# Side-chain replacements in a nanobody against a GIY-YIG domain-containing protein

The target was a GIY-YIG domain-containing protein, or possibly one domain of it.

Target sequence: MGGWVYIMTNKRDGVLYVGVTADIAARVTQHRSGEGAAFCRRYGLKRLVYAEPHDDIRDAIAREKAMKAWKREWKVELIEKANAEWSDLYGTLV

Starting nanobody, numbered sequentially like the target: QWQLVESGGGLVQAGGSLRLSCTASGFSLSVYDMAWYRQTAGNEREWVAFISTGDLQPYAKSVKGRFTISRDNAKNTVYLQMNSLKPEDTAVYYCATIGVEEDSGDAYLYWGQGTPVTVSS

Predicted complex (target, then binder):
Amino acid sequence: MGGWVYIMTNKRDGVLYVGVTADIAARVTQHRSGEGAAFCRRYGLKRLVYAEPHDDIRDAIAREKAMKAWKREWKVELIEKANAEWSDLYGTLV
Amino acid sequence: QWQLVESGGGLVQAGGSLRLSCTASGFSLSVYDMAWYRQTAGNEREWVAFISTGDLQPYAKSVKGRFTISRDNAKNTVYLQMNSLKPEDTAVYYCATIGVEEDSGDAYLYWGQGTPVTVSS
């Protein structure tokens, strides 16, 4: 059973939300419609800027929890290494 | 029990180099993020370098270009190569890992005991 760790934001260098899911397309759609996490709804976090797959959802869950403890600049560097423009990756899930 | 043991510190002249080692026991470094911090007397510990499980390697601005973090998973060891050392780099150096409690999911920093580094002018 696979899983994804992902990061949502509202803008370049914006507020960051780290999440984990078995179905990234469905979960990000929830965030974009305001039906996801309350934090994402409160700050309007509708842009998917980072996603990493894991073969095992348990590894994804452990990874997500560790990344929530990261310093912000580590998360920013992770995003920019893979997605320098902070482009919304949602279109790539279709 | 988890244990992190730093070594390789010492006295070195400015412009010199040292390689610090951090050896883990009780867990595998291949699945945990690792960081180096340093501390001078009377101050809080300051982050120096980070290495993720995916080999993301950010550095603090004060050491970027001079310090390199690396890992050797076979030896369960993380290294900090410190080049072009300055007196301002004098500190006790600690390695740390981010642990996550399986039941609660709470993340925490787990620290080594530290290795002192003195850089003389």
């Amino acid at each position: 059973m696979g899983g994804w760790v992902y990061i949502m934001t509202n803008k370049r260098d914006g507020v960051l939300y780290v999440g984990v899911t078995a179905d990234i397309a469905a979960r990000v759609t929830q965030h974009r419609s305001g039906e996801g996490a309350a934090f994402c709804r409160r700050y309007g976090l509708k842009r998917l800027v980072y996603a990493e797959p894991h073969d095992d959802i348990r590894d994804a869950i452990a990874r997500e929890k560790a990344m929530k403890a990261w310093k912000r600049e580590w998360k920013v560097e992770l995003i920019e290494k893979a997605n320098a423009e902070w482009s919304d990756l949602y279109g790539t899930l279709v | 029990q988890w244990q992190l043991v730093e070594s390789g510190g010492g006295l070195v002249q400015a412009g010199g180099s040292l390689r610090l080692s951090c050896t883990a026991s009780g867990f595998s470094l291949s699945v945990y993020d690792m960081a180096w911090y340093r501390q001078t007397a009377g101050n809080e510990r300051e982050w120096v370098a980070f290495i993720s499980t995916g080999d993301l390697q950010p550095y603090a601005k004060s050491v970027k270009g001079r310090f390199t973090i690396s890992r050797d998973n076979a030896k369960n060891t993380v290294y900090l190569q410190m080049n072009s050392l300055k007196p301002e780099d004098t500190a006790v150096y600690y390695c740390a890992t981010i642990g996550v409690e399986e039941d609660s999911g709470d993340a925490y920093l787990y620290w080594g005991q530290g290795t002192p580094v003195t850089v003389s002018s």

Every structure and every effect on binding below is a computational prediction, not a measurement.

## 1. V100I

The binder's V100, in CDR3, rested against target K65 and A66. Isoleucine was predicted to be advantageous, and this variant became the baseline. I100 kept K65, but both it and binder I98 lost A66, so the contacts did not explain the gain.

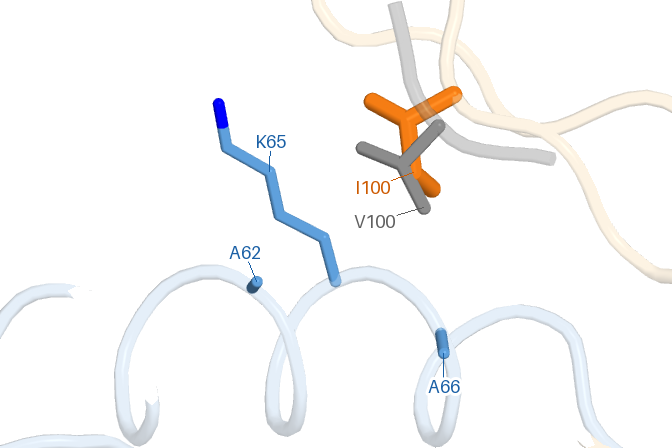
V100I near target A62, K65 and A66, with the old side chain gray, the new one orange and target residues blue. The close-ups each come from a single predicted structure, whose polar contacts are dashed; some don't hold up in repeat predictions, and the text doesn't count them.

## 2. V31S+T53I+A107G

V31 in CDR1 had no stable partner, T53 in CDR2 grazed target R63, and A107 in CDR3 brushed target K65 and A69. The predicted effect was strongly negative, and the baseline stayed. The variant could not be placed reliably, leaving the cause unclear.

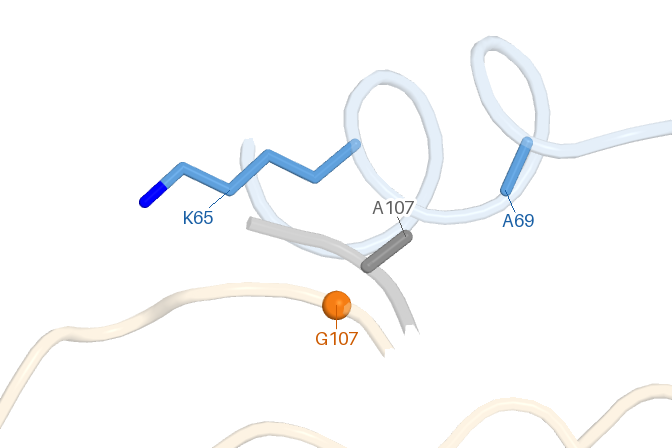
A107G near target K65 and A69, with the variant overlaid on the baseline pose.

## 3. T53I+P58V+A107G

Alongside the marginal contacts T53 and A107, this variant changed CDR2's P58, which lay against target W74. It was predicted to bind worse and was dropped. I53 settled against target R63, V58 reached E77 as well as W74, and G107 only skimmed A69. Extra contact evidently did not guarantee a better design.

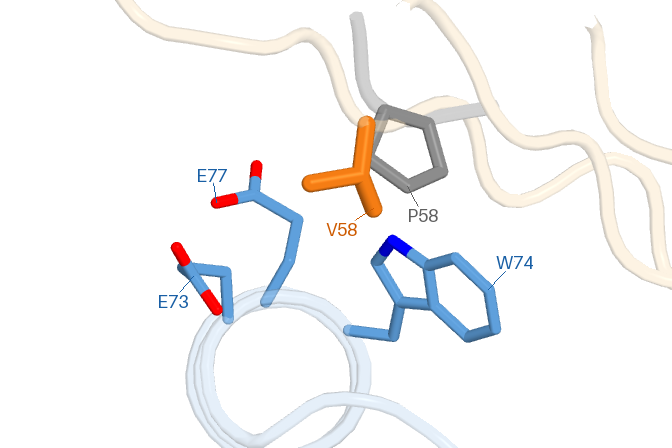
P58V beside target E73, W74 and E77.

## 4. T53I+A107G

The binder's light contacts with target R63, K65 and A69 were altered again, with P58 left in place. The pair was predicted to be severely damaging and was discarded. No dependable pose emerged. Variant 3 differed only by P58V, so valine softened the loss, perhaps through its reach to target E77.

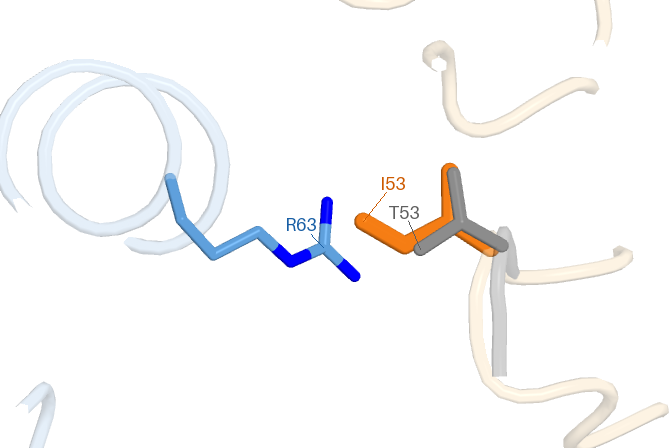
T53I near target R63, with the variant overlaid on the baseline pose.

## 5. P58V+D106E+A107G

P58 touched target W74, A107 brushed target K65 and A69, and CDR3's D106 had no lasting contact. The combination was predicted to be tolerated, leaving the baseline unchanged. V58 again added target E77, E106 remained unengaged, and G107 grazed only A69. Any individual effects were presumably small or cancelled out.

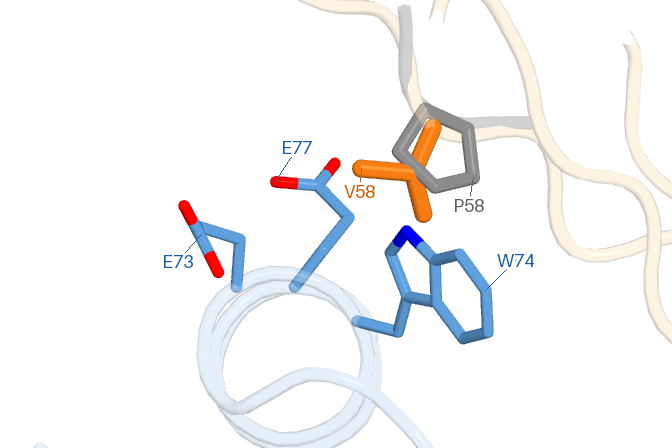
P58V with target E73, W74 and E77.

## 6. S52T+I100V+S104L

CDR2's S52 sat against target W70 and I100 against target K65, while CDR3's S104 had no regular partner. This variant was predicted to bind far worse and was not kept. Its placement was uncertain. Undoing the first gain may have contributed, as may crowding of W70 by threonine's extra methyl group.

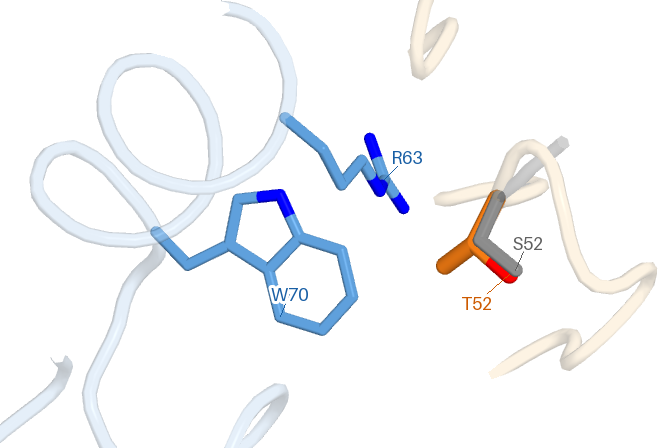
S52T near target R63 and W70, with the variant overlaid on the baseline pose.

## 7. D33L+G105W

D33 in CDR1 formed a salt bridge with target R63, and both hydrogen-bonded to and lay against target W70. G105 in CDR3 skimmed target K65. The replacements were predicted to be very harmful and were dropped. No reliable complex resulted. Leucine's side chain cannot make aspartate's polar interactions, though the bulky new tryptophan could also have been responsible.

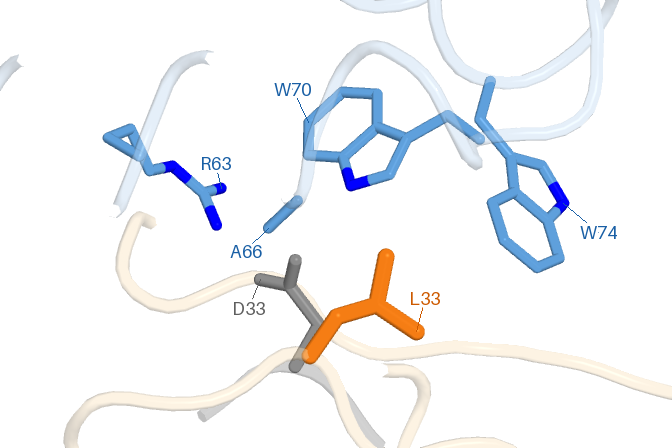
D33L among target R63, A66, W70 and W74, with the variant overlaid on the baseline pose.

## 8. D33W

Here D33, the partner of target R63 and W70, was replaced alone. The predicted effect was sharply negative, so aspartate stayed. The variant found no convincing pose. Both replacements at this position removed a compact negative charge and added hydrophobic bulk, suggesting that D33 was a polar anchor.

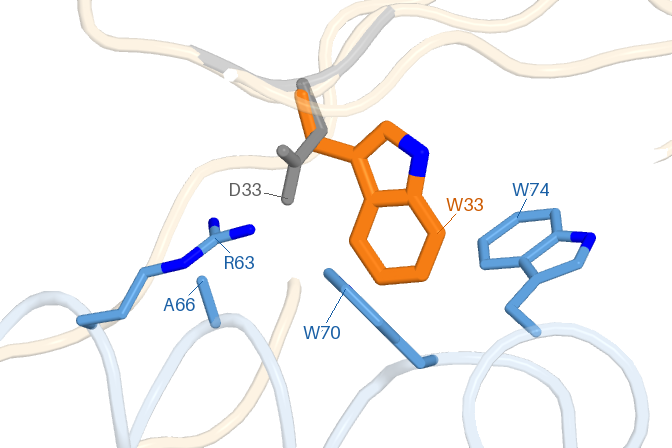
D33W among target R63, A66, W70 and W74, with the variant overlaid on the baseline pose.

## 9. D55G+L56F

In CDR2, D55 grazed target K81, while L56 nestled among target W70, E77, L78 and K81. Much worse binding was predicted, and the baseline held. With no trustworthy pose, the reason is conjecture: a rigid ring may not fit leucine's space, or glycine may have loosened the loop and removed a useful charge.

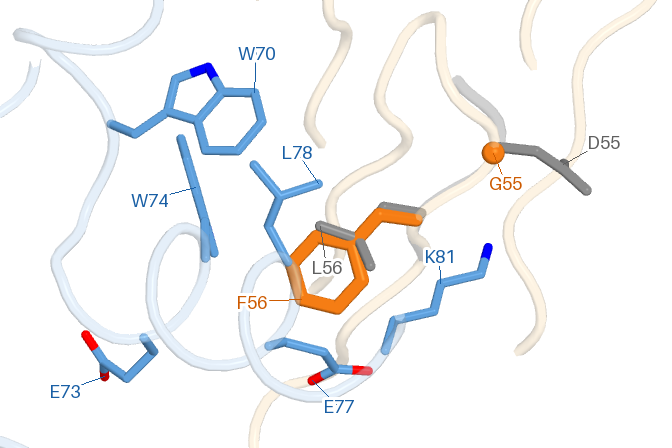
D55G+L56F near target W70, E73, W74, E77, L78 and K81, with the variant overlaid on the baseline pose.

## 10. P58V+G99I+A107G

P58 lay on target W74, A107 brushed target K65 and A69, and CDR3's G99 had no consistent contact. The set was predicted to be helpful and became the baseline. V58 added target E77 and G107 grazed A69, as in variant 5, while I99 found no stable partner. Isoleucine may have acted indirectly, restricting a loop that glycine had left flexible.

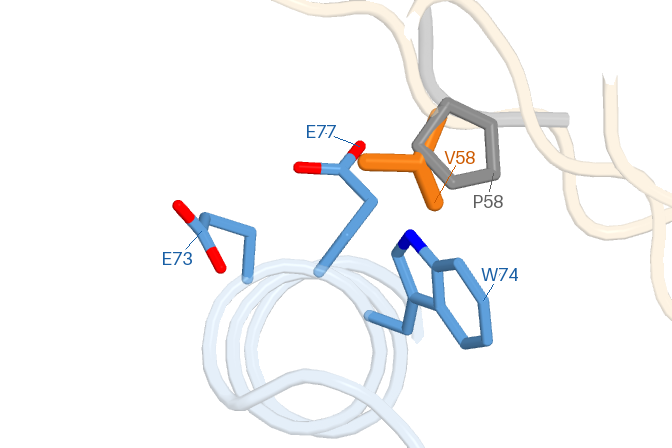
P58V next to target E73, W74 and E77.

## 11. T53I

T53, just within reach of target R63, was now replaced alone. Isoleucine was predicted to be harmless but was not adopted. It made fuller contact with R63 to no evident benefit, so the earlier losses involving T53I probably depended on the surrounding sequence. This design differed from variant 3 only by G99I and fared better, supporting a contribution from I99.

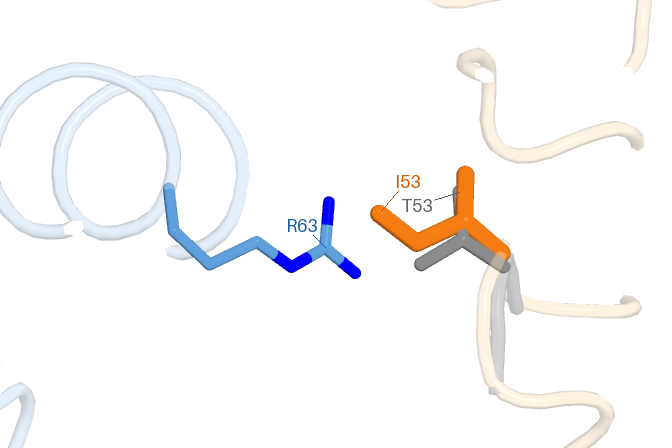
T53I beside target R63.

## 12. D55E+Q57K+I100D

CDR2's D55 and Q57 lightly touched target K81 and E77, respectively, and I100 leaned on target K65. The trio was predicted to be highly damaging and was rejected. No pose was dependable, although the new charges looked complementary to their neighbours. Position 100 may need nonpolar contact with the lysine's hydrocarbon stem, but I100D was not tested alone.

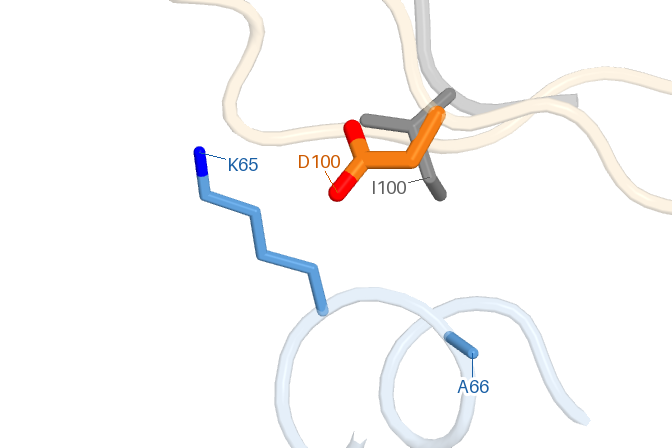
I100D near target K65 and A66.

## 13. T53I+S104T+G107A

T53 skimmed target R63, G107 skimmed target A69, and S104 had no stable contact. The predicted effect was about neutral, and the baseline was retained. Contacts at these positions were essentially unchanged. Together with variant 11, this suggested that glycine at 107 was dispensable.

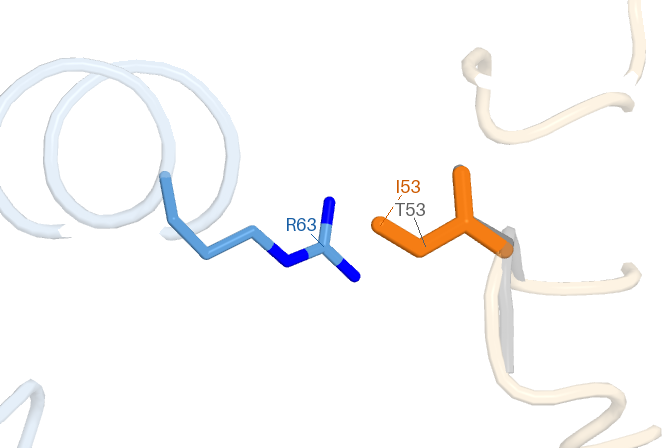
T53I with target R63.

## 14. Q57R+D103E+D106E

Q57 grazed target E77, whereas CDR3's D103 and D106 had no lasting partners. This variant was predicted to bind better, and all three replacements were carried forward. R57 still only brushed E77, and neither new glutamate engaged the target. Attraction between R57 and E77 was plausible, but the contacts did not account for the gain.

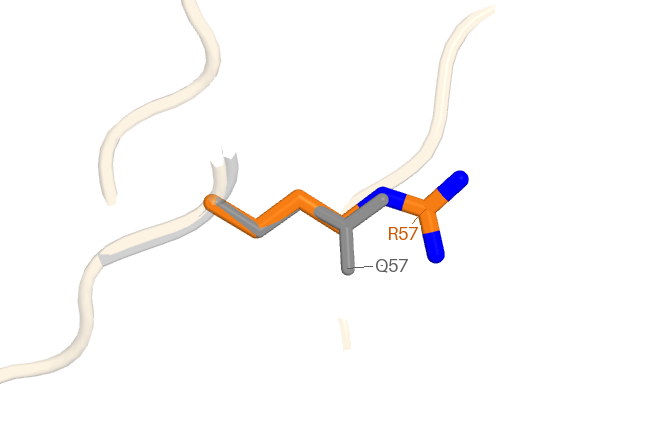
Q57R, with no target residue close enough to be drawn.

## 15. T53I+R57T+I100P

T53 and R57 made glancing contact with target R63 and E77, and I100 in this baseline rested on target K65 and A66. The combination was predicted to be very harmful and was set aside. I53 lay against R63, T57 still grazed E77, and P100 kept both partners, while binder I98 traded target A69 for W74. Proline may have distorted CDR3, though losing arginine's charge could also have mattered.

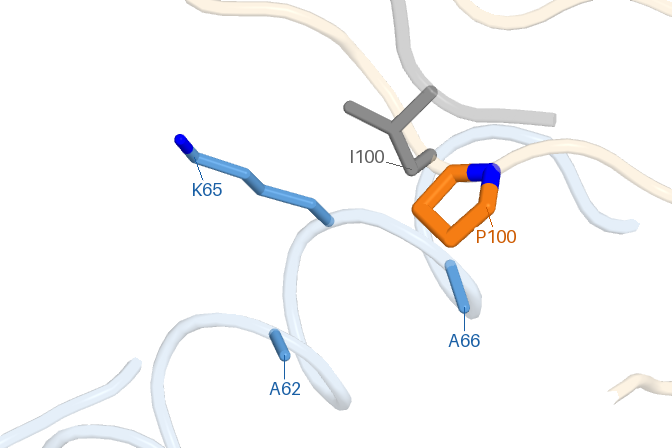
I100P near target A62, K65 and A66.

## 16. L29S+Y108V

Neither L29 in CDR1 nor Y108 in CDR3 touched the target consistently. The predicted effect was positive, and both replacements entered the baseline. The new residues also lacked stable contacts, but binder T53 gained a hydrogen bond to target R63, and binder I98 gained contact with target A66. The pair may have helped the loops settle against the target.

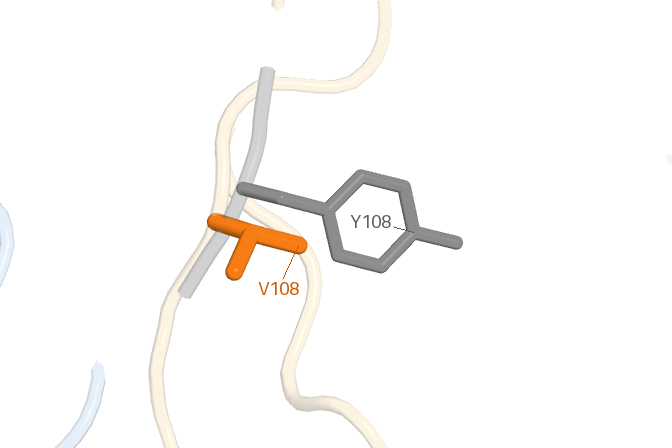
Y108V, with no target residue near enough to be drawn.

## What the predictions favor for this target

Variant 16 was the best overall and was predicted to bind far better than the start, with a confidently modelled interface. It carried L29S+Q57R+P58V+G99I+V100I+D103E+D106E+A107G+Y108V.

Final sequence: QWQLVESGGGLVQAGGSLRLSCTASGFSSSVYDMAWYRQTAGNEREWVAFISTGDLRVYAKSVKGRFTISRDNAKNTVYLQMNSLKPEDTAVYYCATIIIEEESGEGVLYWGQGTPVTVSS

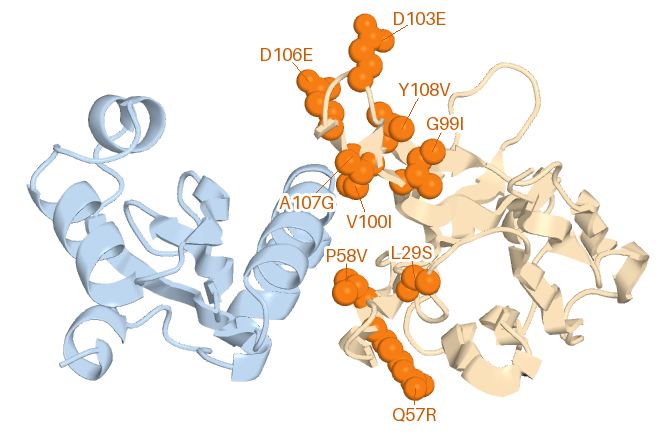
The final complex, with the target pale blue, the binder pale orange and side chains that differ from the start as orange spheres.

The predictions favored a largely hydrophobic surface around target W70 and W74. Binder F50 touched both, S52 and L56 met W70, and A35, W47 and V58 met W74, although A35, W47 and F50 were never varied. Beside this patch, they favored aspartate at binder position 33, paired with target R63 and W70. T53 added a hydrogen bond to R63, though isoleucine was tolerated before that bond appeared. In CDR3, aliphatic I98 and I100 covered target K65, A66 and A69, and several gains came with replacements that made little direct contact.

The clearest thing to avoid was trading D33 for a bulky hydrophobic residue. The predictions also disfavored variants with larger side chains at 52 or 56, or with aspartate or proline at 100, although those replacements were only tested in combinations.